# Shaping a nanobody against a bacterial macro domain

The target is a macro domain-containing protein from Enterobacterales, possibly represented here by a single domain. Its site combines strands, neighbouring loops and helices, with acidic side chains set among hydrophobic ones.

Target sequence: MSSLISYHIGDASIPIHNSTIIIHIVNNCGKWGEGFVISLSKRFPITKDSYLSWFKSGFNMGDVQFLSVDDENRIFVANMLAQNGIKKSVKDSKKYICYDSLENCLSEVSDFALKERLVVQLPMIGSGLGGGDWDTILFIIIKKLSYNKIRCHIFKLS

Starting nanobody: QVQLVESGGGLVQAGGSLRLSCAASGFTSDIQKTYWYRQAPGKEREWVAAITGTRGSTRYADSVKGRFTISRDNAKNTVYLQMNSLKPEDTAVYYCNVNVLEGGAPLKQYWGQGTQVTVSA

Co-folded model of the target and the binder:
């Protein structure tokens, strides 16, 4: 295979295949109000509701909440806990993404996607509100997903 | 029908060891994850350790890393928490929690009744 990563322009919350898991990063603060999560929860409201319940139950960095959002078409969502804190303002340049936590999350995603025979779909995770470096994030994605022969569809808004 | 039973709690002096068990029965679907949580009086419940159902990967809270070990016996459908070098700060009710993917969202969570661990100075 020459490449297991495909780039798209569009909304990552819209599944482009059956048997797909949509993955994205959530924070450890119980906040669901900006970025990709808005589109995701408009399409699949249970994603926000489940995240908030998980926060109240207690969770830890590097953990993943898996959800089935469409049983018939086999669409799943992974809420990946890899952001420690939230961006305070538009001028805030602090890094909130935790790369070690993202590695743990993507290891669990890899195991789940192999077991359930899923392709992975995601926005440009961690580089916007999380303040992360996309080249570093992409390297982790390649290491945890592509090296395990999991096809990834990465979505950019523009 | 679905049941989680914790056991192995008790009173122990600081520096001692205990082994907690979480025995699962009545589940028709594969357990995705098993967690140990704990709650001390007057505090919020906190995550302690986790083991995944797929590869058995383990993760620990920083406060217990190196002292506690989570493990699984799939034949007995039982998850263990080996607690060594116990400190008074480890005193809490310990809860087993399992997550099962049975179709529909969210994942179903099941909690045990809890087992008391008391560590005296």
């Amino acid at each position: 295979m020459s490449s297991l990563i495909s780039y798209h322009i569009g909304d990552a919350s819209i599944p482009i295949h059956n048997s797909t898991i949509i993955i994205h990063i959530v924070n450890n603060c119980g906040k669901w109000g900006e970025g990709f999560v808005i589109s995701l929860s408009k399409r699949f409201p249970i994603t926000k509701d489940s995240y908030l319940s998980w926060f109240k139950s207690g969770f830890n960095m590097g953990d993943v909440q898996f959800l089935s959002v469409d049983d018939e078409n086999r669409i799943f969502v992974a809420n990946m806990l890899a952001q420690n804190g939230i961006k305070k303002s538009v001028k805030d340049s602090k890094k909130y993404i935790c790369y070690d936590s993202l590695e743990n999350c993507l290891s669990e995603v890899s195991d789940f996607a192999l077991k359930e025979r899923l392709v992975v779909q995601l926005p440009m995770i961690g580089s916007g509100l999380g303040g992360g470096d996309w080249d570093t994030i992409l390297f982790i994605i390649i290491k945890k997903l592509s090296y395990n022969k999991i096809r990834c569809h990465i979505f950019k808004l523009s | 029908q679905v049941q989680l039973v914790e056991s192995g709690g008790g009173l122990v002096q600081a520096g001692g060891s205990l082994r907690l068990s979480c025995a699962a029965s009545g589940f028709t679907s594969d357990i995705q994850k098993t967690y140990w949580y704990r709650q001390a009086p007057g505090k919020e419940r906190e995550w302690v350790a986790a083991i995944t159902g797929t590869r058995g990967s383990t993760r620990y809270a920083d406060s217990v890393k190196g002292r506690f070990t989570i493990s699984r016996d799939n034949a007995k459908n039982t998850v263990y928490l080996q607690m060594n070098s116990l400190k008074p700060e480890d005193t809490a009710v310990y809860y087993c929690n399992v997550n099962v993917l049975e179709g529909g969202a969210p994942l179903k969570q099941y909690w045990g009744q809890g087992t008391q661990v008391t560590v005296s100075a």

Numbering is sequential along each chain and follows no antibody scheme. All structures and changes in binding are computed predictions, unconfirmed by experiment. Each mutant is made from the best design so far and compared with it.

## CDR3 and the target's strands

G103D places a carboxylate in the binder's CDR3, where glycine only grazes target D71. The mutation is expected to hurt. No reliable bound structure emerges, but repulsion between the two aspartates is a plausible cause.

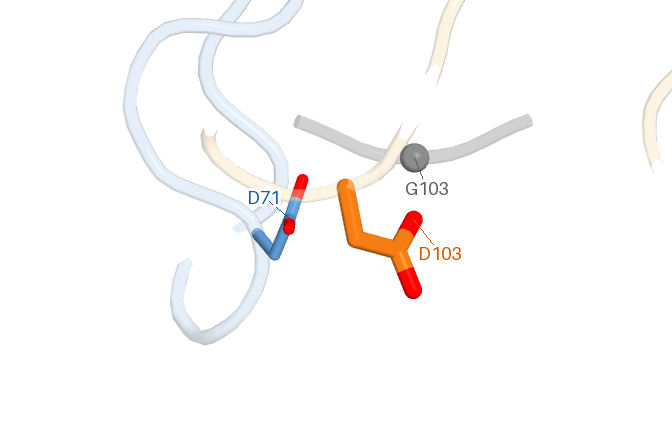
Binder G103D beside target D71, with the old side chain gray, the new one orange and the target's residues blue. Each close-up shows one of several predicted models, with close polar atoms joined by dashes; the text follows the consensus of the predictions, so the two can differ.

L101Y+G103L+A105Y enlarges three CDR3 residues. Binder L101 rests against target F76 and F112, while G103 and A105 brush target D71 and S68, respectively. This combination is predicted to hurt. Its pose is uncertain; the added bulk may crowd the interface, though no single mutation can be blamed.

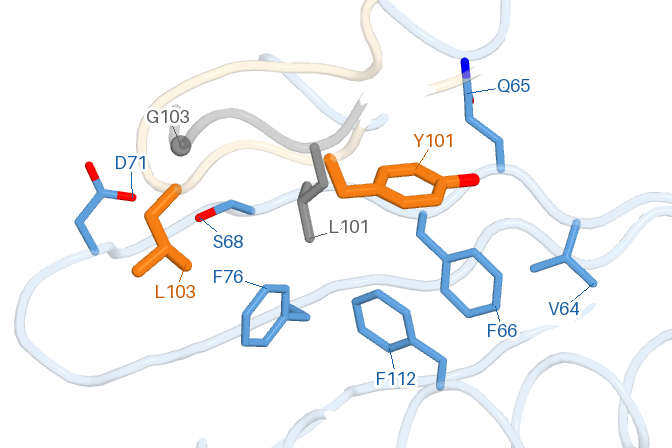
Binder L101Y and G103L near target F66, S68, D71, F76 and F112.

P106Y substitutes a large aromatic residue for the proline lying against target I46. It is expected to hurt binding. The mutant cannot be placed with confidence, perhaps because the loop depends on proline's compact, backbone-restraining ring.

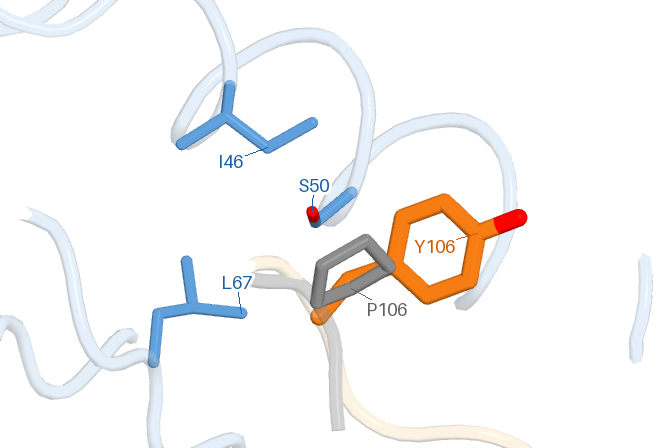
Binder P106Y with target I46, S50 and L67.

## CDR1 and the acidic patch

Y35F removes the hydroxyl from a binder tyrosine that lies against target D63 and hydrogen-bonds to it. The prediction is that this hurts. New contacts are uncertain, but because the ring is retained, the missing hydrogen-bond donor is the likely cause.

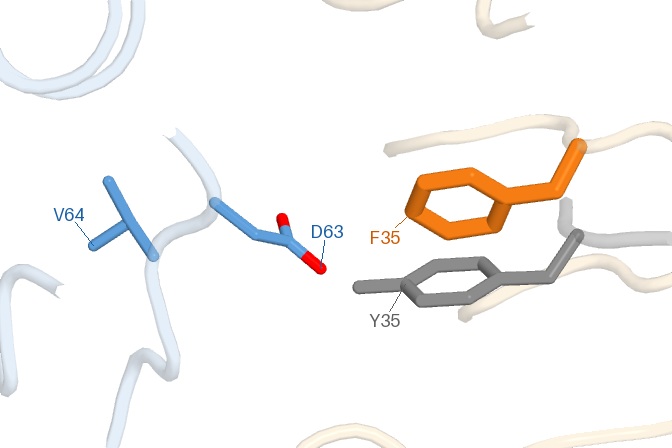
Binder Y35F beside target D63 and V64.

K33N shortens and neutralizes a lysine that forms salt bridges with target D63 and E108 and a hydrogen bond to the backbone of target V64. The exchange is expected to hurt. No dependable pose results, and asparagine probably lacks the reach and charge to serve all these partners.

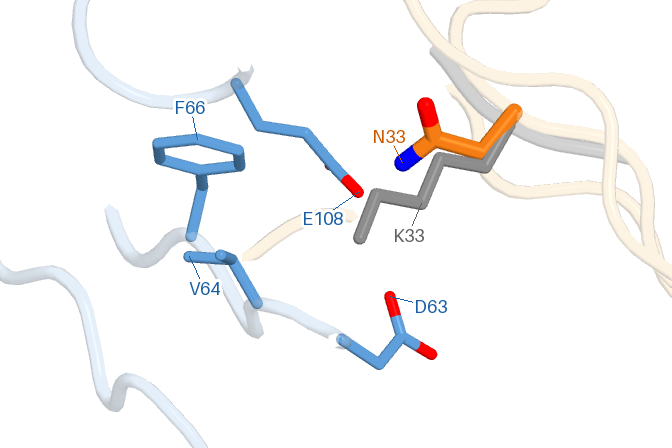
Binder K33N laid onto the earlier design's pose, with target D63, V64, F66 and E108.

## The helical face and the CDR3 tip

T54S+R55K+P106V alters CDR2 and CDR3 together. Binder T54 sits against target D111, R55 skims target D111, L114 and N148, and P106 meets target I46. Together the mutations are predicted to hurt, so the starting nanobody remains the best design so far. There is no trustworthy pose to explain why, and the effects of the two conservative exchanges cannot be separated from the loss of proline.

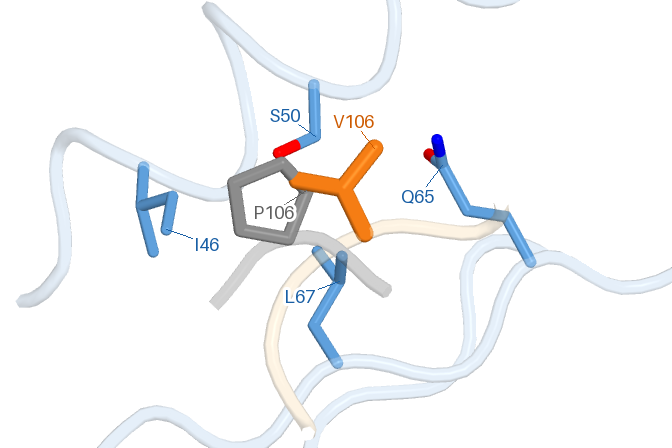
Binder P106V with target I46, S50, Q65 and L67.

G104L adds a hydrophobic side chain to a CDR3 glycine whose backbone hydrogen-bonds to target D71. This mutation is expected to help, and it is carried forward. L104 loses that bond and only brushes target S68. Elsewhere, binder R55 gains a hydrogen bond to target N148, while binder L101 and P106 lose their packing against target F112 and I46, respectively. These contacts do not readily explain the gain; replacing a flexible glycine may change how the loop settles.

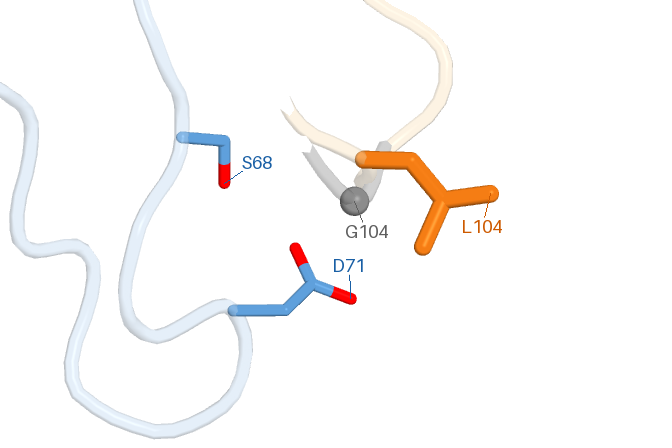
Binder G104L near target S68 and D71.

D30S+L101H+L107M changes both CDR1 and CDR3. In the best design so far, D30 forms a salt bridge with target K115, L101 touches target F76 and E116, and L107 lies against target F66, their backbones hydrogen-bonded. The set is expected to hurt badly. Its binding geometry is unresolved. A polar histidine beside target F76 could be costly, but either of the other mutations may contribute.

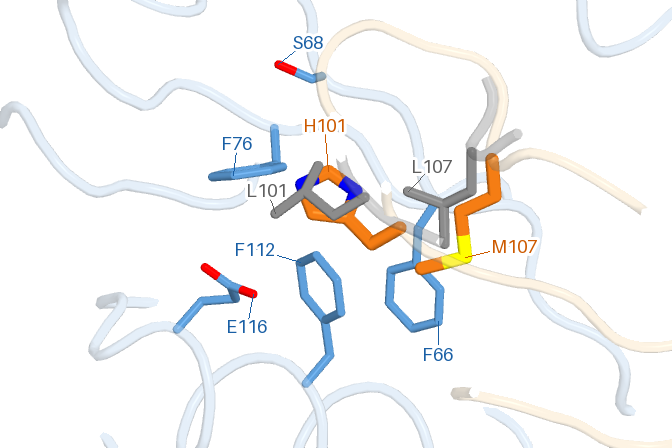
Binder L101H and L107M among target F66, S68, F76, F112 and E116.

## Around target E108

K33R keeps the positive charge of the lysine that bridges target D63 and E108, bonds to the V64 backbone and now also leans on target F66. It is predicted to hurt severely. The mutant finds no convincing pose. Taken with K33N, this suggests that shape matters as well as charge: arginine's broad, flat guanidinium may not fit where lysine's compact ammonium does.

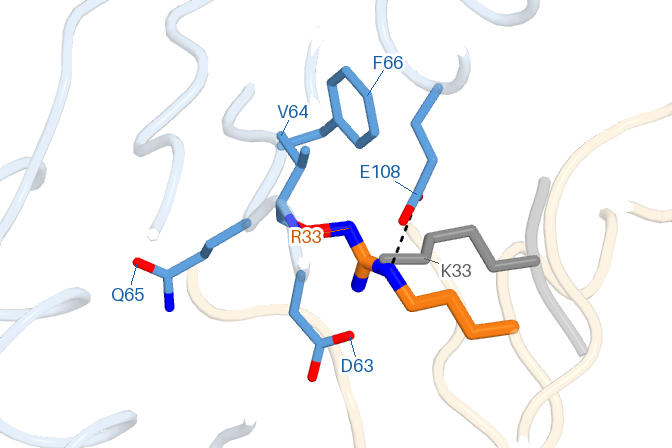
Binder K33R with target D63, V64, Q65, F66 and E108.

T52Y puts an aromatic ring where a small CDR2 threonine rests on target E108. The larger residue is expected to hurt. Tyrosine still lies against E108, so the contacts leave the result unexplained, although the ring might hinder solvation of that carboxylate.

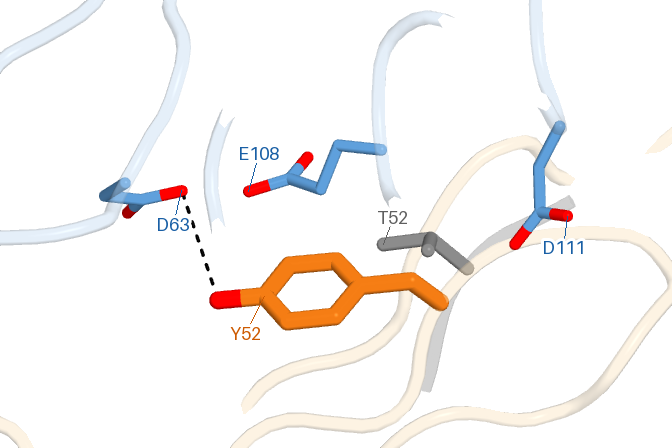
Binder T52Y near target D63, E108 and D111.

## Around target K115 and S68

Q32H+G103R+A105G acts on two regions. Binder Q32 touches target F112 and K115 and hydrogen-bonds to E116, while binder G103 grazes target S68. Binder A105 nestles against target I46, L67 and S68, sharing a backbone hydrogen bond with S68. The combination is expected to help greatly, and all three mutations join G104L in the best design so far.

Binder H32 keeps glutamine's contacts and adds packing against target E116. R103 forms a salt bridge with target D71 and a backbone hydrogen bond to target S68, while G105 gives up alanine's packing but keeps its backbone bond. The new charge pair is an attractive explanation, consistent with G103D, but no mutant isolates its contribution.

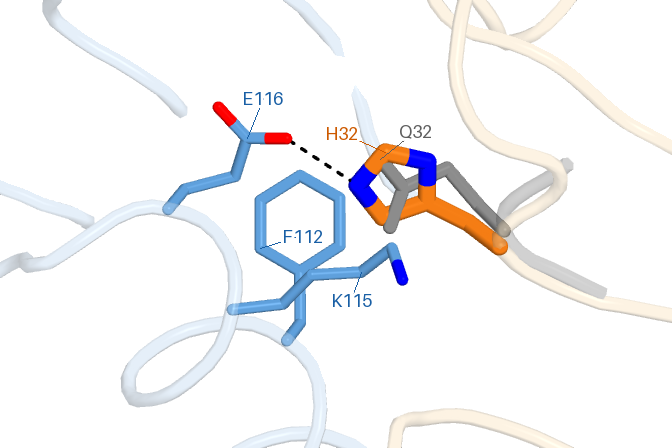
Binder Q32H with target F112, K115 and E116.

D30Y replaces the aspartate that both touches target K115 and pairs with its charge. The mutation is predicted to help, and it is kept. Tyrosine stays against K115 without the salt bridge, and binder T52 and R55 gain packing against target D111. The ring may suit lysine's hydrocarbon stem, and an exposed salt bridge is often worth little because water competes for both charges.

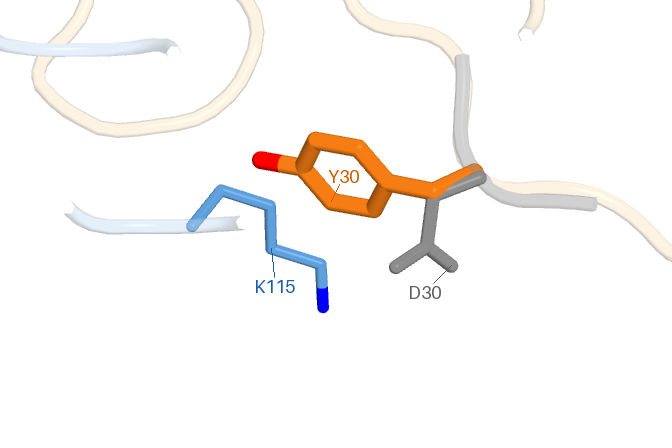
Binder D30Y beside target K115.

P106Y is now tested in the remodelled CDR3, where proline rests against target S50 and L67. Here it is expected to hurt greatly. The bound arrangement is again uncertain. Every mutant lacking this proline fares worse, which suggests that its ring helps shape the loop.

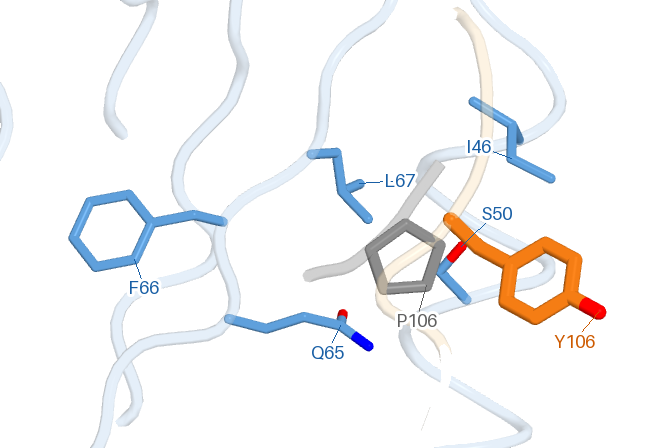
Binder P106Y among target I46, S50, Q65, F66 and L67.

G105I introduces a branched side chain at the glycine whose backbone pairs with that of target S68. According to the prediction, this hurts considerably. No reliable pose is found. Isoleucine may hold the two backbones apart, an inference that also fits the combined mutants containing A105Y and A105G.

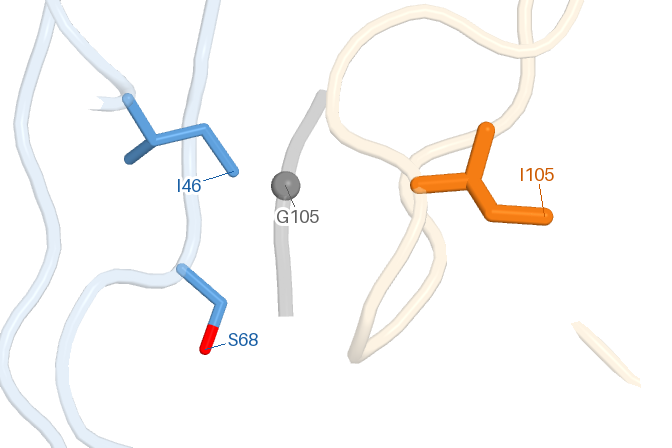
Binder G105I near target I46 and S68.

## Target D63 and its surroundings

R55Q+R59H+L107P replaces two CDR2 arginines and a CDR3 leucine. Binder R55 lies against target D111 and L114 and hydrogen-bonds to N148. Binder R59 touches target G62, D63 and N104 and forms salt bridges with D63 and E108, while binder L107 holds target F66 through packing and a backbone bond. This mutant is expected to hurt binding substantially.

Binder Q55 retains contact with target D111 and adds a backbone hydrogen bond to it, but H59 and P107 make only glancing contacts. Binder H32 also loses its hold on target K115 and E116. The lost salt bridges and proline's inability to donate a backbone hydrogen bond may both matter, in unknown proportions.

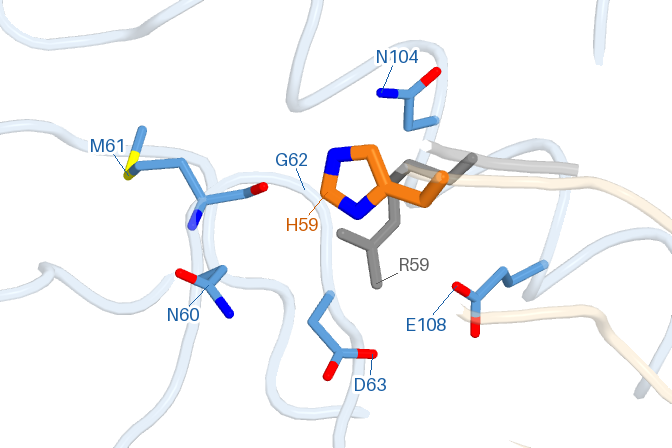
Binder R59H with target G62, D63, N104 and E108.

Y35H offers a smaller polar ring in place of the tyrosine that touches and hydrogen-bonds to target D63. The substitution is expected to hurt. Histidine makes no lasting target contact, and binder K33 loses its interactions with target D63, V64 and F66, although binder T54 and R55 gain hydrogen bonds to target D111. Together with Y35F, this suggests that the position needs a donor with tyrosine's reach.

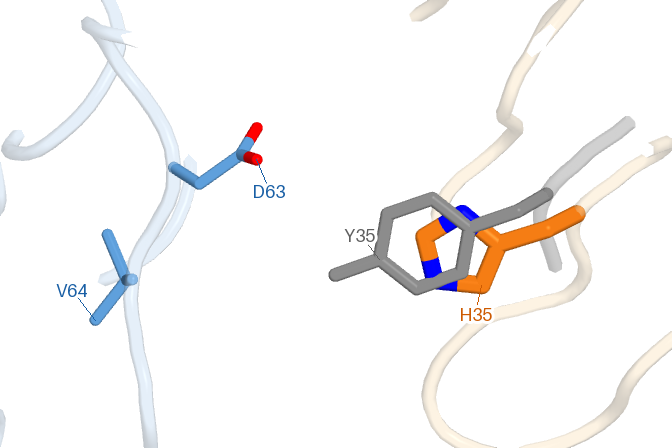
Binder Y35H beside target D63 and V64.

## The whole interface

The best design overall carries D30Y+Q32H+G103R+G104L+A105G. It is predicted to bind far better than the starting nanobody, and its interface is modelled with confidence.

Final nanobody: QVQLVESGGGLVQAGGSLRLSCAASGFTSYIHKTYWYRQAPGKEREWVAAITGTRGSTRYADSVKGRFTISRDNAKNTVYLQMNSLKPEDTAVYYCNVNVLERLGPLKQYWGQGTQVTVSA

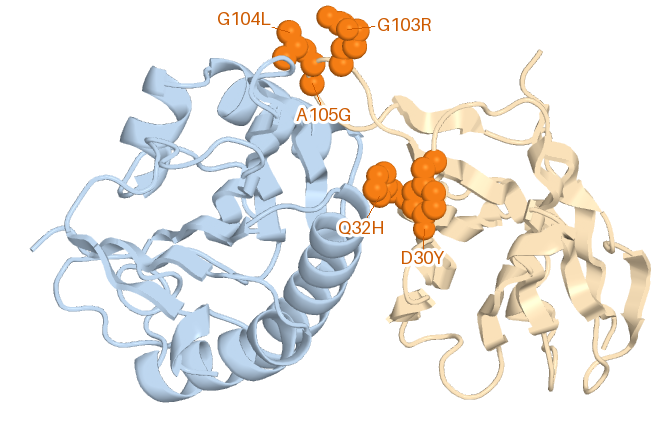
The final complex, with the target pale blue, the binder pale orange and the side chains that differ from the start as orange spheres.

The predictions favor a binder that meets target D63 and E108 with precisely placed charges and donors: lysine at 33, tyrosine at 35 and, on less direct evidence, arginine at 59. Along the helical face, they favor tyrosine at 30 against target K115 and threonine over tyrosine at 52. Binder H32 covers target F112 and E116, while binder T54, R55 and S57 gather around target D111.

In CDR3, the favored arrangement pairs the backbones of binder G105 and L107 with target S68 and F66, with proline between them at 106. Leucines at 101 and 104 lie against target F112 and V69, respectively, and arginine at 103 faces target D71, though R103, G105 and H32 are supported only as a group. The predictions argue against an acid at binder position 103, bulk at 52 or 105, loss of P106, and even conservative replacements for K33 or Y35.